# Designing a minibinder against a colicin-like immunity protein

The target was the self-protective colicin-like immunity protein from Saccharopolyspora.

Target sequence: MNNVIDSLPPELQGVFIAVLREYDSGLLKSLRTSSEPSQDEREAVEEILSDAFSEHRDADGEPTDRGRLIDDALGKFLLRWPVEG

Starting binder sequence: MDDDDDEDEEEAIEEAFETLIFRLGWYRRAMEDADDDDDEDLIYEIRERILQIFRRILRLLRKLLRRR

Backbone model:
């Protein structure tokens, strides 16, 4: 049985888990026990990872290495699990 | 009306748009690099991410209108 986290590339799973654990551990638990995220869960992931991304910029306004991983994790997640409006 | 909740919500929405604009600028540079390398798989991936940004913009606008 593959959960939602398993759909992400292995190198992105760690940062995805860490961000969700910090912002909404209940959502993380739901995604670990589900094979498909609900539309509300997809919107929550999008909002959370976008907020986290915006907080990881260097002094020049460029994304840090961690910010790039967060953005890449969000992009891969939404490619697999798009939010339908 | 002195309802500060609306101002906090607008600020959060403005920050979300700022992040989306930042991502678009970054993806535009990444697209130029991918195009120079003729990396068709990367070009496709970046295009899909840009489309997701536009979809989020529409959803944010709908959320704003729905709350009114």
């Amino acid at each position: 049985m593959n959960n939602v986290i398993d759909s992400l590339p292995p190198e992105l799973q760690g940062v995805f888990i860490a961000v969700l654990r910090e912002y909404d551990s209940g959502l993380l638990k739901s995604l670990r026990t589900s094979s498909e995220p609900s539309q509300d869960e997809r919107e929550a992931v999008e909002e959370i990872l976008s907020d986290a991304f915006s907080e990881h910029r260097d002094a020049d306004g460029e994304p840090t290495d961690r910010g790039r991983l967060i953005d890449d994790a969000l992009g891969k997640f939404l490619l697999r699990w798009p939010v339908e409006g | 009306m002195d309802d500060d909740d609306d101002e906090d919500e607008e600020e959060a929405i403005e920050e979300a748009f700022e992040t989306l604009i930042f991502r678009l600028g970054w993806y535009r540079r990444a697209m130029e690099d991918a195009d120079d390398d003729d990396d068709e798989d990367l070009i496709y991936e970046i295009r899909e991410r840009i489309l997701q940004i536009f979809r989020r913009i529409l959803r944010l606008l709908r959320k704003l209108l729905r709350r009114r």

All structures and outcomes described here were computed from models of the binding interface, and none was measured.

## Round 1

The binder changes F22V in helix 1 and R56K in helix 2 left predicted affinity about the same. Neither the variant nor the starting design could be placed reliably on the target, so their contacts could not be compared. The starting design remained the incumbent.

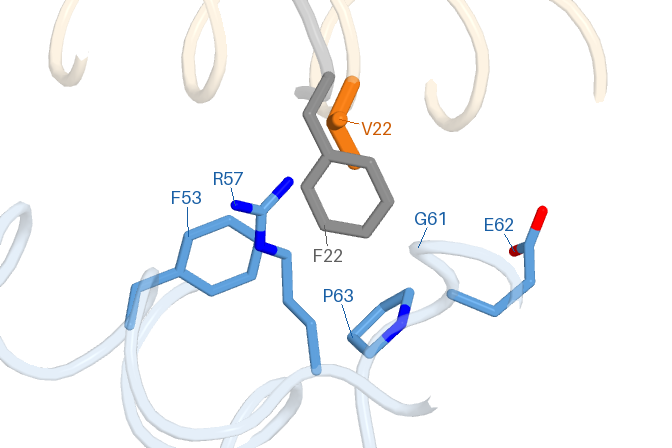
Binder change F22V (old side chain gray, new orange) with target F53, R57 and P63 (blue). The close-ups each come from a single predicted structure, whose polar contacts are dashed; only those that persist from model to model count as bonds in the text.

## Round 2

A16L, in helix 1, scored about level with the incumbent and was not kept. The binder still lacked a well-defined position on the target.

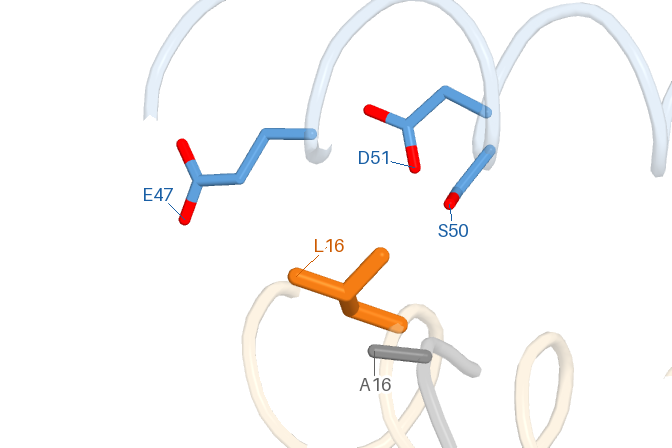
Binder change A16L with target E47, S50 and D51.

## Round 3

D6R and R23M, both in helix 1, produced a large predicted gain. The binder now adopted a defined pose, with M23 resting against target S50 and F53, while binder R6 made no lasting contact. Methionine plausibly suited this partly aromatic surface better than a charged arginine, although neither change was tested alone. The variant became the incumbent.

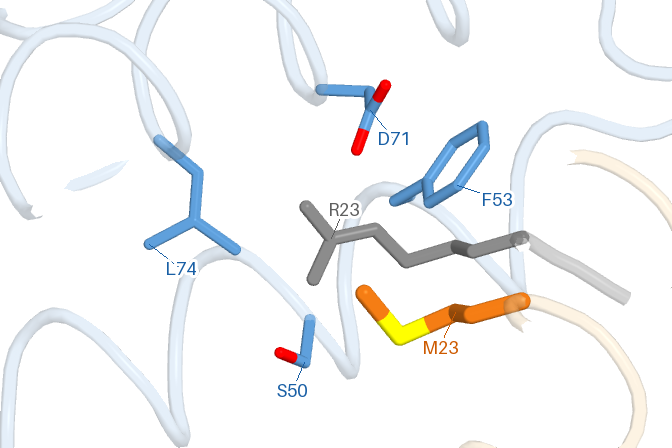
Binder change R23M with target S50, F53, D71 and L74.

## Round 4

With Y27T in helix 1 and R59L in helix 2, predicted affinity fell sharply. In the incumbent, Y27 lay against target D71 and hydrogen-bonded to it, while binder R59 formed a salt bridge with target E46 and touched V83. Threonine was probably too short to reach D71, and leucine offered no charge for E46. Either could explain why the variant had no reliable pose, and both were dropped.

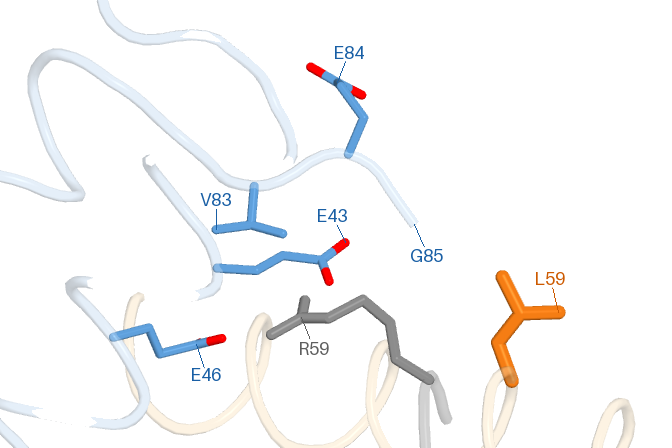
Binder change R59L, overlaid on the earlier pose, with target E46, V83 and G85.

## Round 5

F22M combined with R59L scored far below the incumbent and was discarded. Binder F22 had nestled against target F53, S54 and R57, but the variant's placement was uncertain. Exchanging a flat ring for a flexible chain may have loosened this packing, though removing the salt bridge from binder R59 to target E46 could also account for the result.

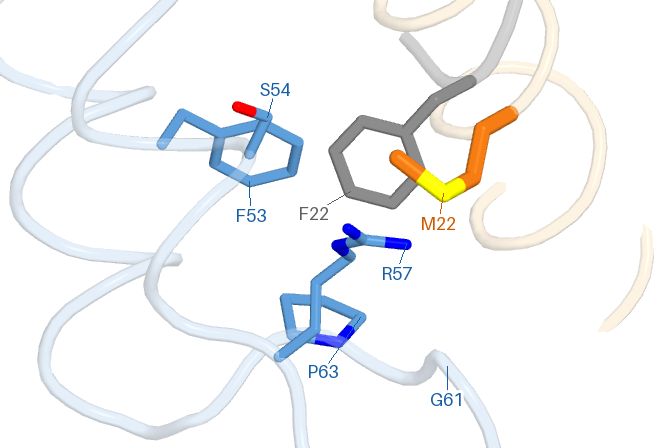
Binder change F22M with target F53, S54, R57 and P63.

## Round 6

The helix 2 changes E45K and R56M brought a large predicted loss and were not retained. Binder E45 had sat near the like-charged target D72 but also formed a salt bridge with target K76, so lysine may have traded one repulsion for another. Binder R56 had lain along target E46 and E47 and donated a hydrogen bond to S50, which methionine could not do. The variant had no dependable pose, and the two effects could not be separated.

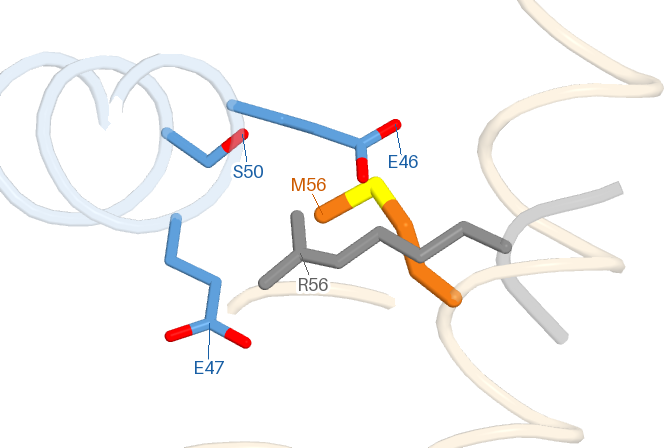
Binder change R56M with target E46, E47 and S50.

## Round 7

A16L, now made alongside R6 and M23, was expected to give a much weaker binder and was set aside. Binder A16 had no consistent contact with the target, yet with leucine the pose became uncertain. The contacts did not explain this result.

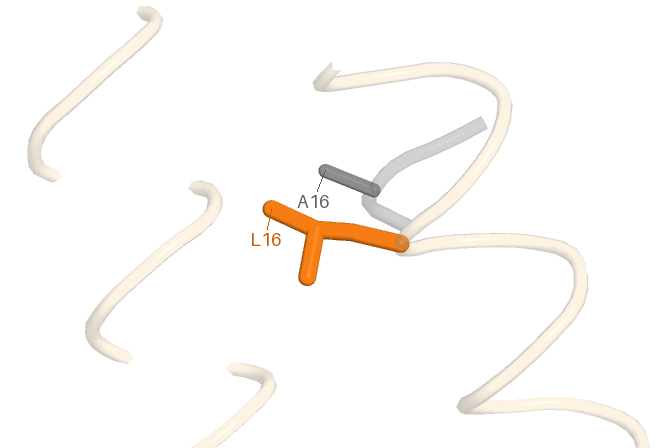
Close-up of binder change A16L.

## Round 8

A16L together with W26Y, also in helix 1, scored above the incumbent and replaced it. Binder L16, like the alanine before it, made no persistent contact. Binder W26 had touched target F53, P63 and R68, and Y26 kept F53 and P63. Elsewhere, binder R56 gained a salt bridge with target E46.

Only W26Y distinguished this variant from that of round 7, so tyrosine accounted for the improvement when L16 was present. Its smaller ring may have let the helices settle differently while preserving aromatic packing. Whether L16 helped in this setting was not tested.

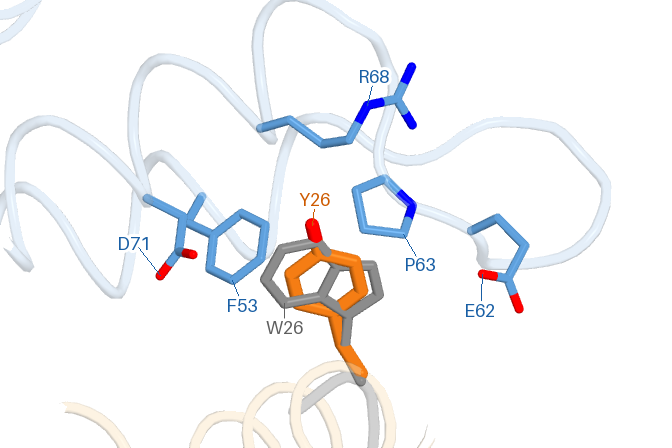
Binder change W26Y with target F53, P63 and R68.

## Round 9

M23W sent predicted affinity steeply down, and the incumbent stood. Binder M23 had fitted against target S50 and F53, whereas the tryptophan variant could not be positioned with confidence. The rigid indole was probably too bulky for a site that accommodated a slender, flexible side chain.

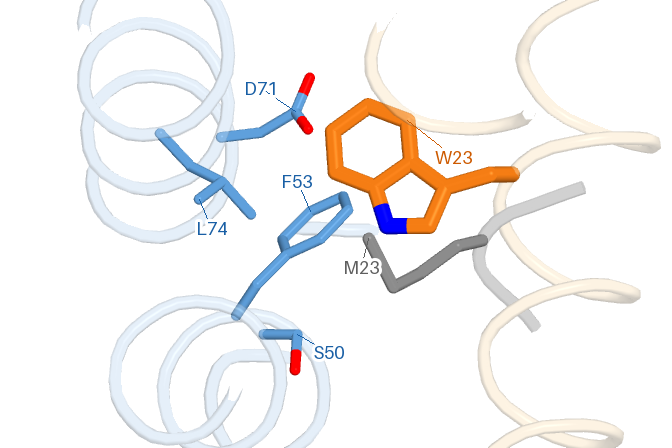
Binder change M23W, overlaid on the earlier pose, with target S50, F53 and L74.

## Round 10

T19D, in helix 1, caused a large predicted loss and was rejected. Binder T19 had rested on target S50, and with aspartate no clear pose emerged. Placing a negative charge near target D51, on an already acidic surface, may have caused repulsion.

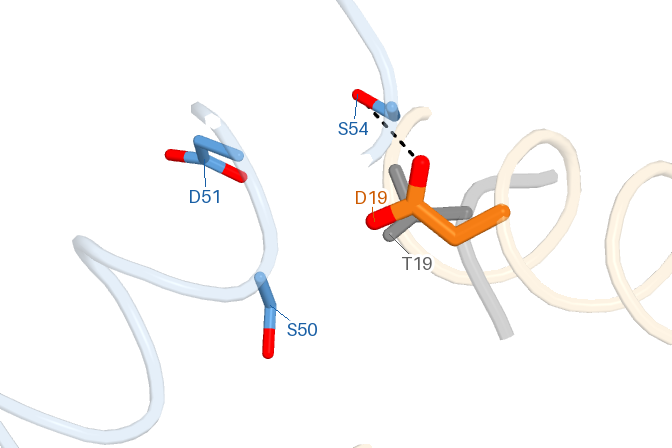
Binder change T19D with target S50, D51 and S54.

## Round 11

The helix 1 pair E7A and M23W scored far below the incumbent and was not carried forward. Binder E7 had no regular partner on the target, whereas M23 had contacted target S50 and F53. The pose again became unreliable, as it had with M23W alone, so E7A did not rescue the tryptophan.

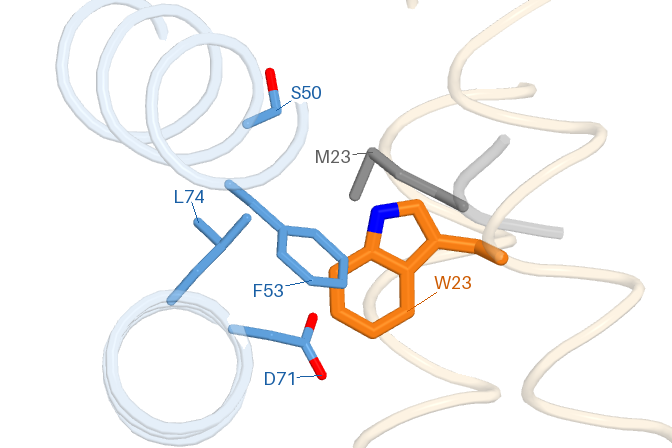
Binder change M23W, superposed on the earlier pose, with target S50, F53, D71 and L74.

## Round 12

F22V with the helix 2 change R49N was expected to yield a much weaker binder, and neither was kept. The incumbent's F22 contacted target F53, S54, R57 and P63, and its R49 formed salt bridges with target D71 and D72. The variant had no well-defined pose. Valine probably covered too little of the ring's footprint, and the short, neutral asparagine could not replace the salt bridges, but their separate costs were unknown.

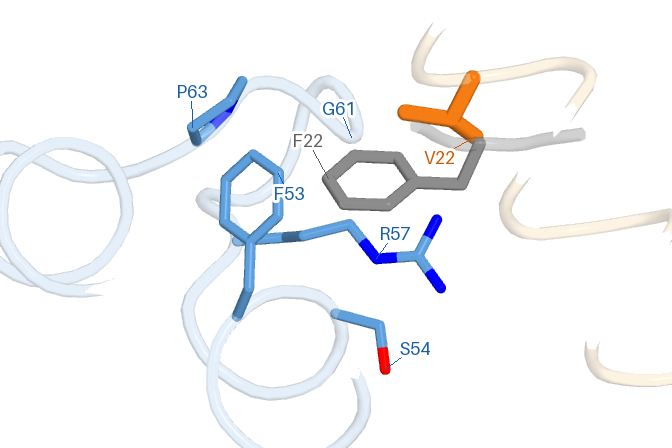
Binder change F22V, overlaid on the earlier pose, with target F53, S54, R57 and P63.

## Round 13

With R49K alone, predicted affinity rose, and the variant became the incumbent. Binder K49 preserved the arginine's packing against target D71 and its salt bridges with D71 and D72, and added contact with target G75. The slimmer lysine may have fitted closer to the target helix, where glycine left room, while supplying the same charge.

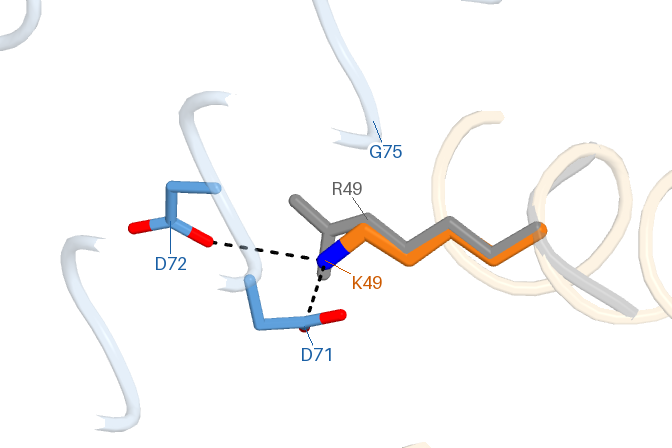
Binder change R49K with target D71, D72 and G75.

## Round 14

A12R and T19I, both in helix 1, resulted in a predicted loss and were dropped. Binder A12 had no stable contact, whereas R12 formed salt bridges with target E47 and D51. Binder I19 kept the threonine's contacts with target S50 and S54 and added D51. In helix 2, however, binder K63 lost its salt bridge with target E43. That loss, or the cost of placing a nonpolar group against D51, may have outweighed the new interactions.

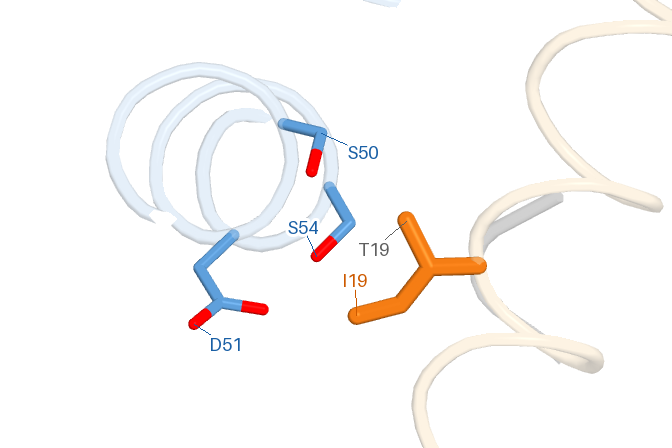
Binder change T19I with target S50, D51 and S54.

## Round 15

Y27W and R59L together scored far below the incumbent, which was retained. Tryptophan removed the hydroxyl through which binder Y27 presumably hydrogen-bonded to target D71. Leucine replaced an arginine that paired with target E46 and lay against V83 and G85. The variant's pose was uncertain, as in every design carrying R59L, although that change was never tested alone.

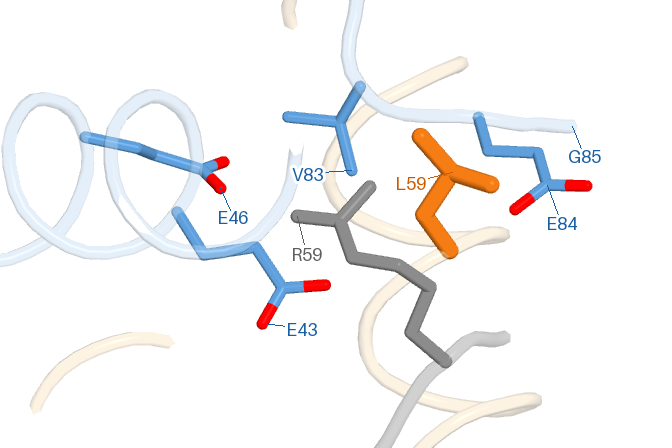
Binder change R59L with target E43, E46, V83 and G85.

## Round 16

After E15R in helix 1 and R56M in helix 2, predicted affinity fell sharply, and both changes were discarded. Binder E15 had made no sustained contact, while binder R56 had supplied a salt bridge to target E46 and a hydrogen bond to S50. Removing these polar links was the likelier reason that no reliable pose remained, consistent with round 6, but E15R could also have contributed.

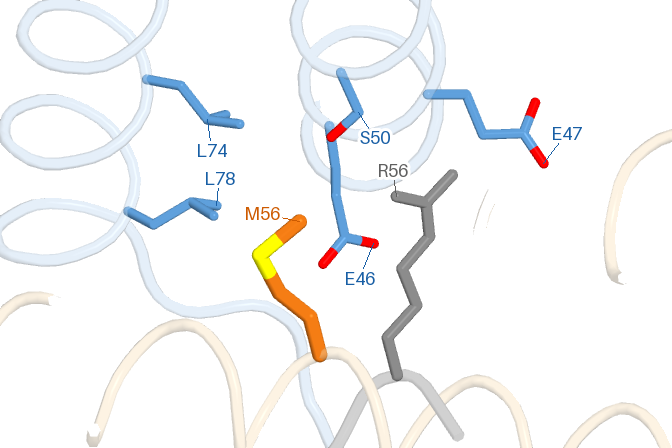
Binder change R56M with target E46, E47, S50 and L78.

## Final design and what the predictions favored

The best design came from round 13. It carried D6R, A16L, R23M, W26Y and R49K, had a confidently predicted interface, and was expected to be a much stronger binder than the starting design.

Final binder sequence: MDDDDREDEEEAIEELFETLIFMLGYYRRAMEDADDDDDEDLIYEIREKILQIFRRILRLLRKLLRRR

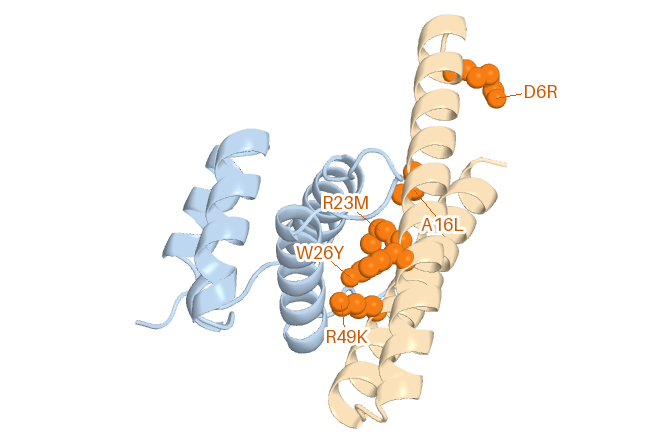
The final complex, with the target pale blue, the binder pale orange and side chains that differ from the start as orange spheres.

On binder helix 1, the predictions favored side chains sized to fit around target F53: phenylalanine at 22, flexible methionine at 23 and tyrosine at 26, with both rings also reaching target P63. Polar residues bordered this cluster. Binder T19 lay against target S50 and S54, binder Y27 hydrogen-bonded to target D71, and binder R29 paired with target E62.

On helix 2, they favored complementary charges: binder K49 for target D71 and D72, R56 and R59 for target E46, K63 for target E43, and E45 for target K76. Binder E48 and Q52 added packing against target L79 and L78, respectively.

Single changes argued against tryptophan at binder position 23, aspartate at 19, and leucine at 16 while W26 remained. Paired changes suggested, less firmly, avoiding the replacement of F22 or Y27 and the removal of positive charge at 49, 56 or 59. Overall, the predictions favored a compact hydrophobic patch over target F53, flanked by basic side chains that reached the target's acidic residues.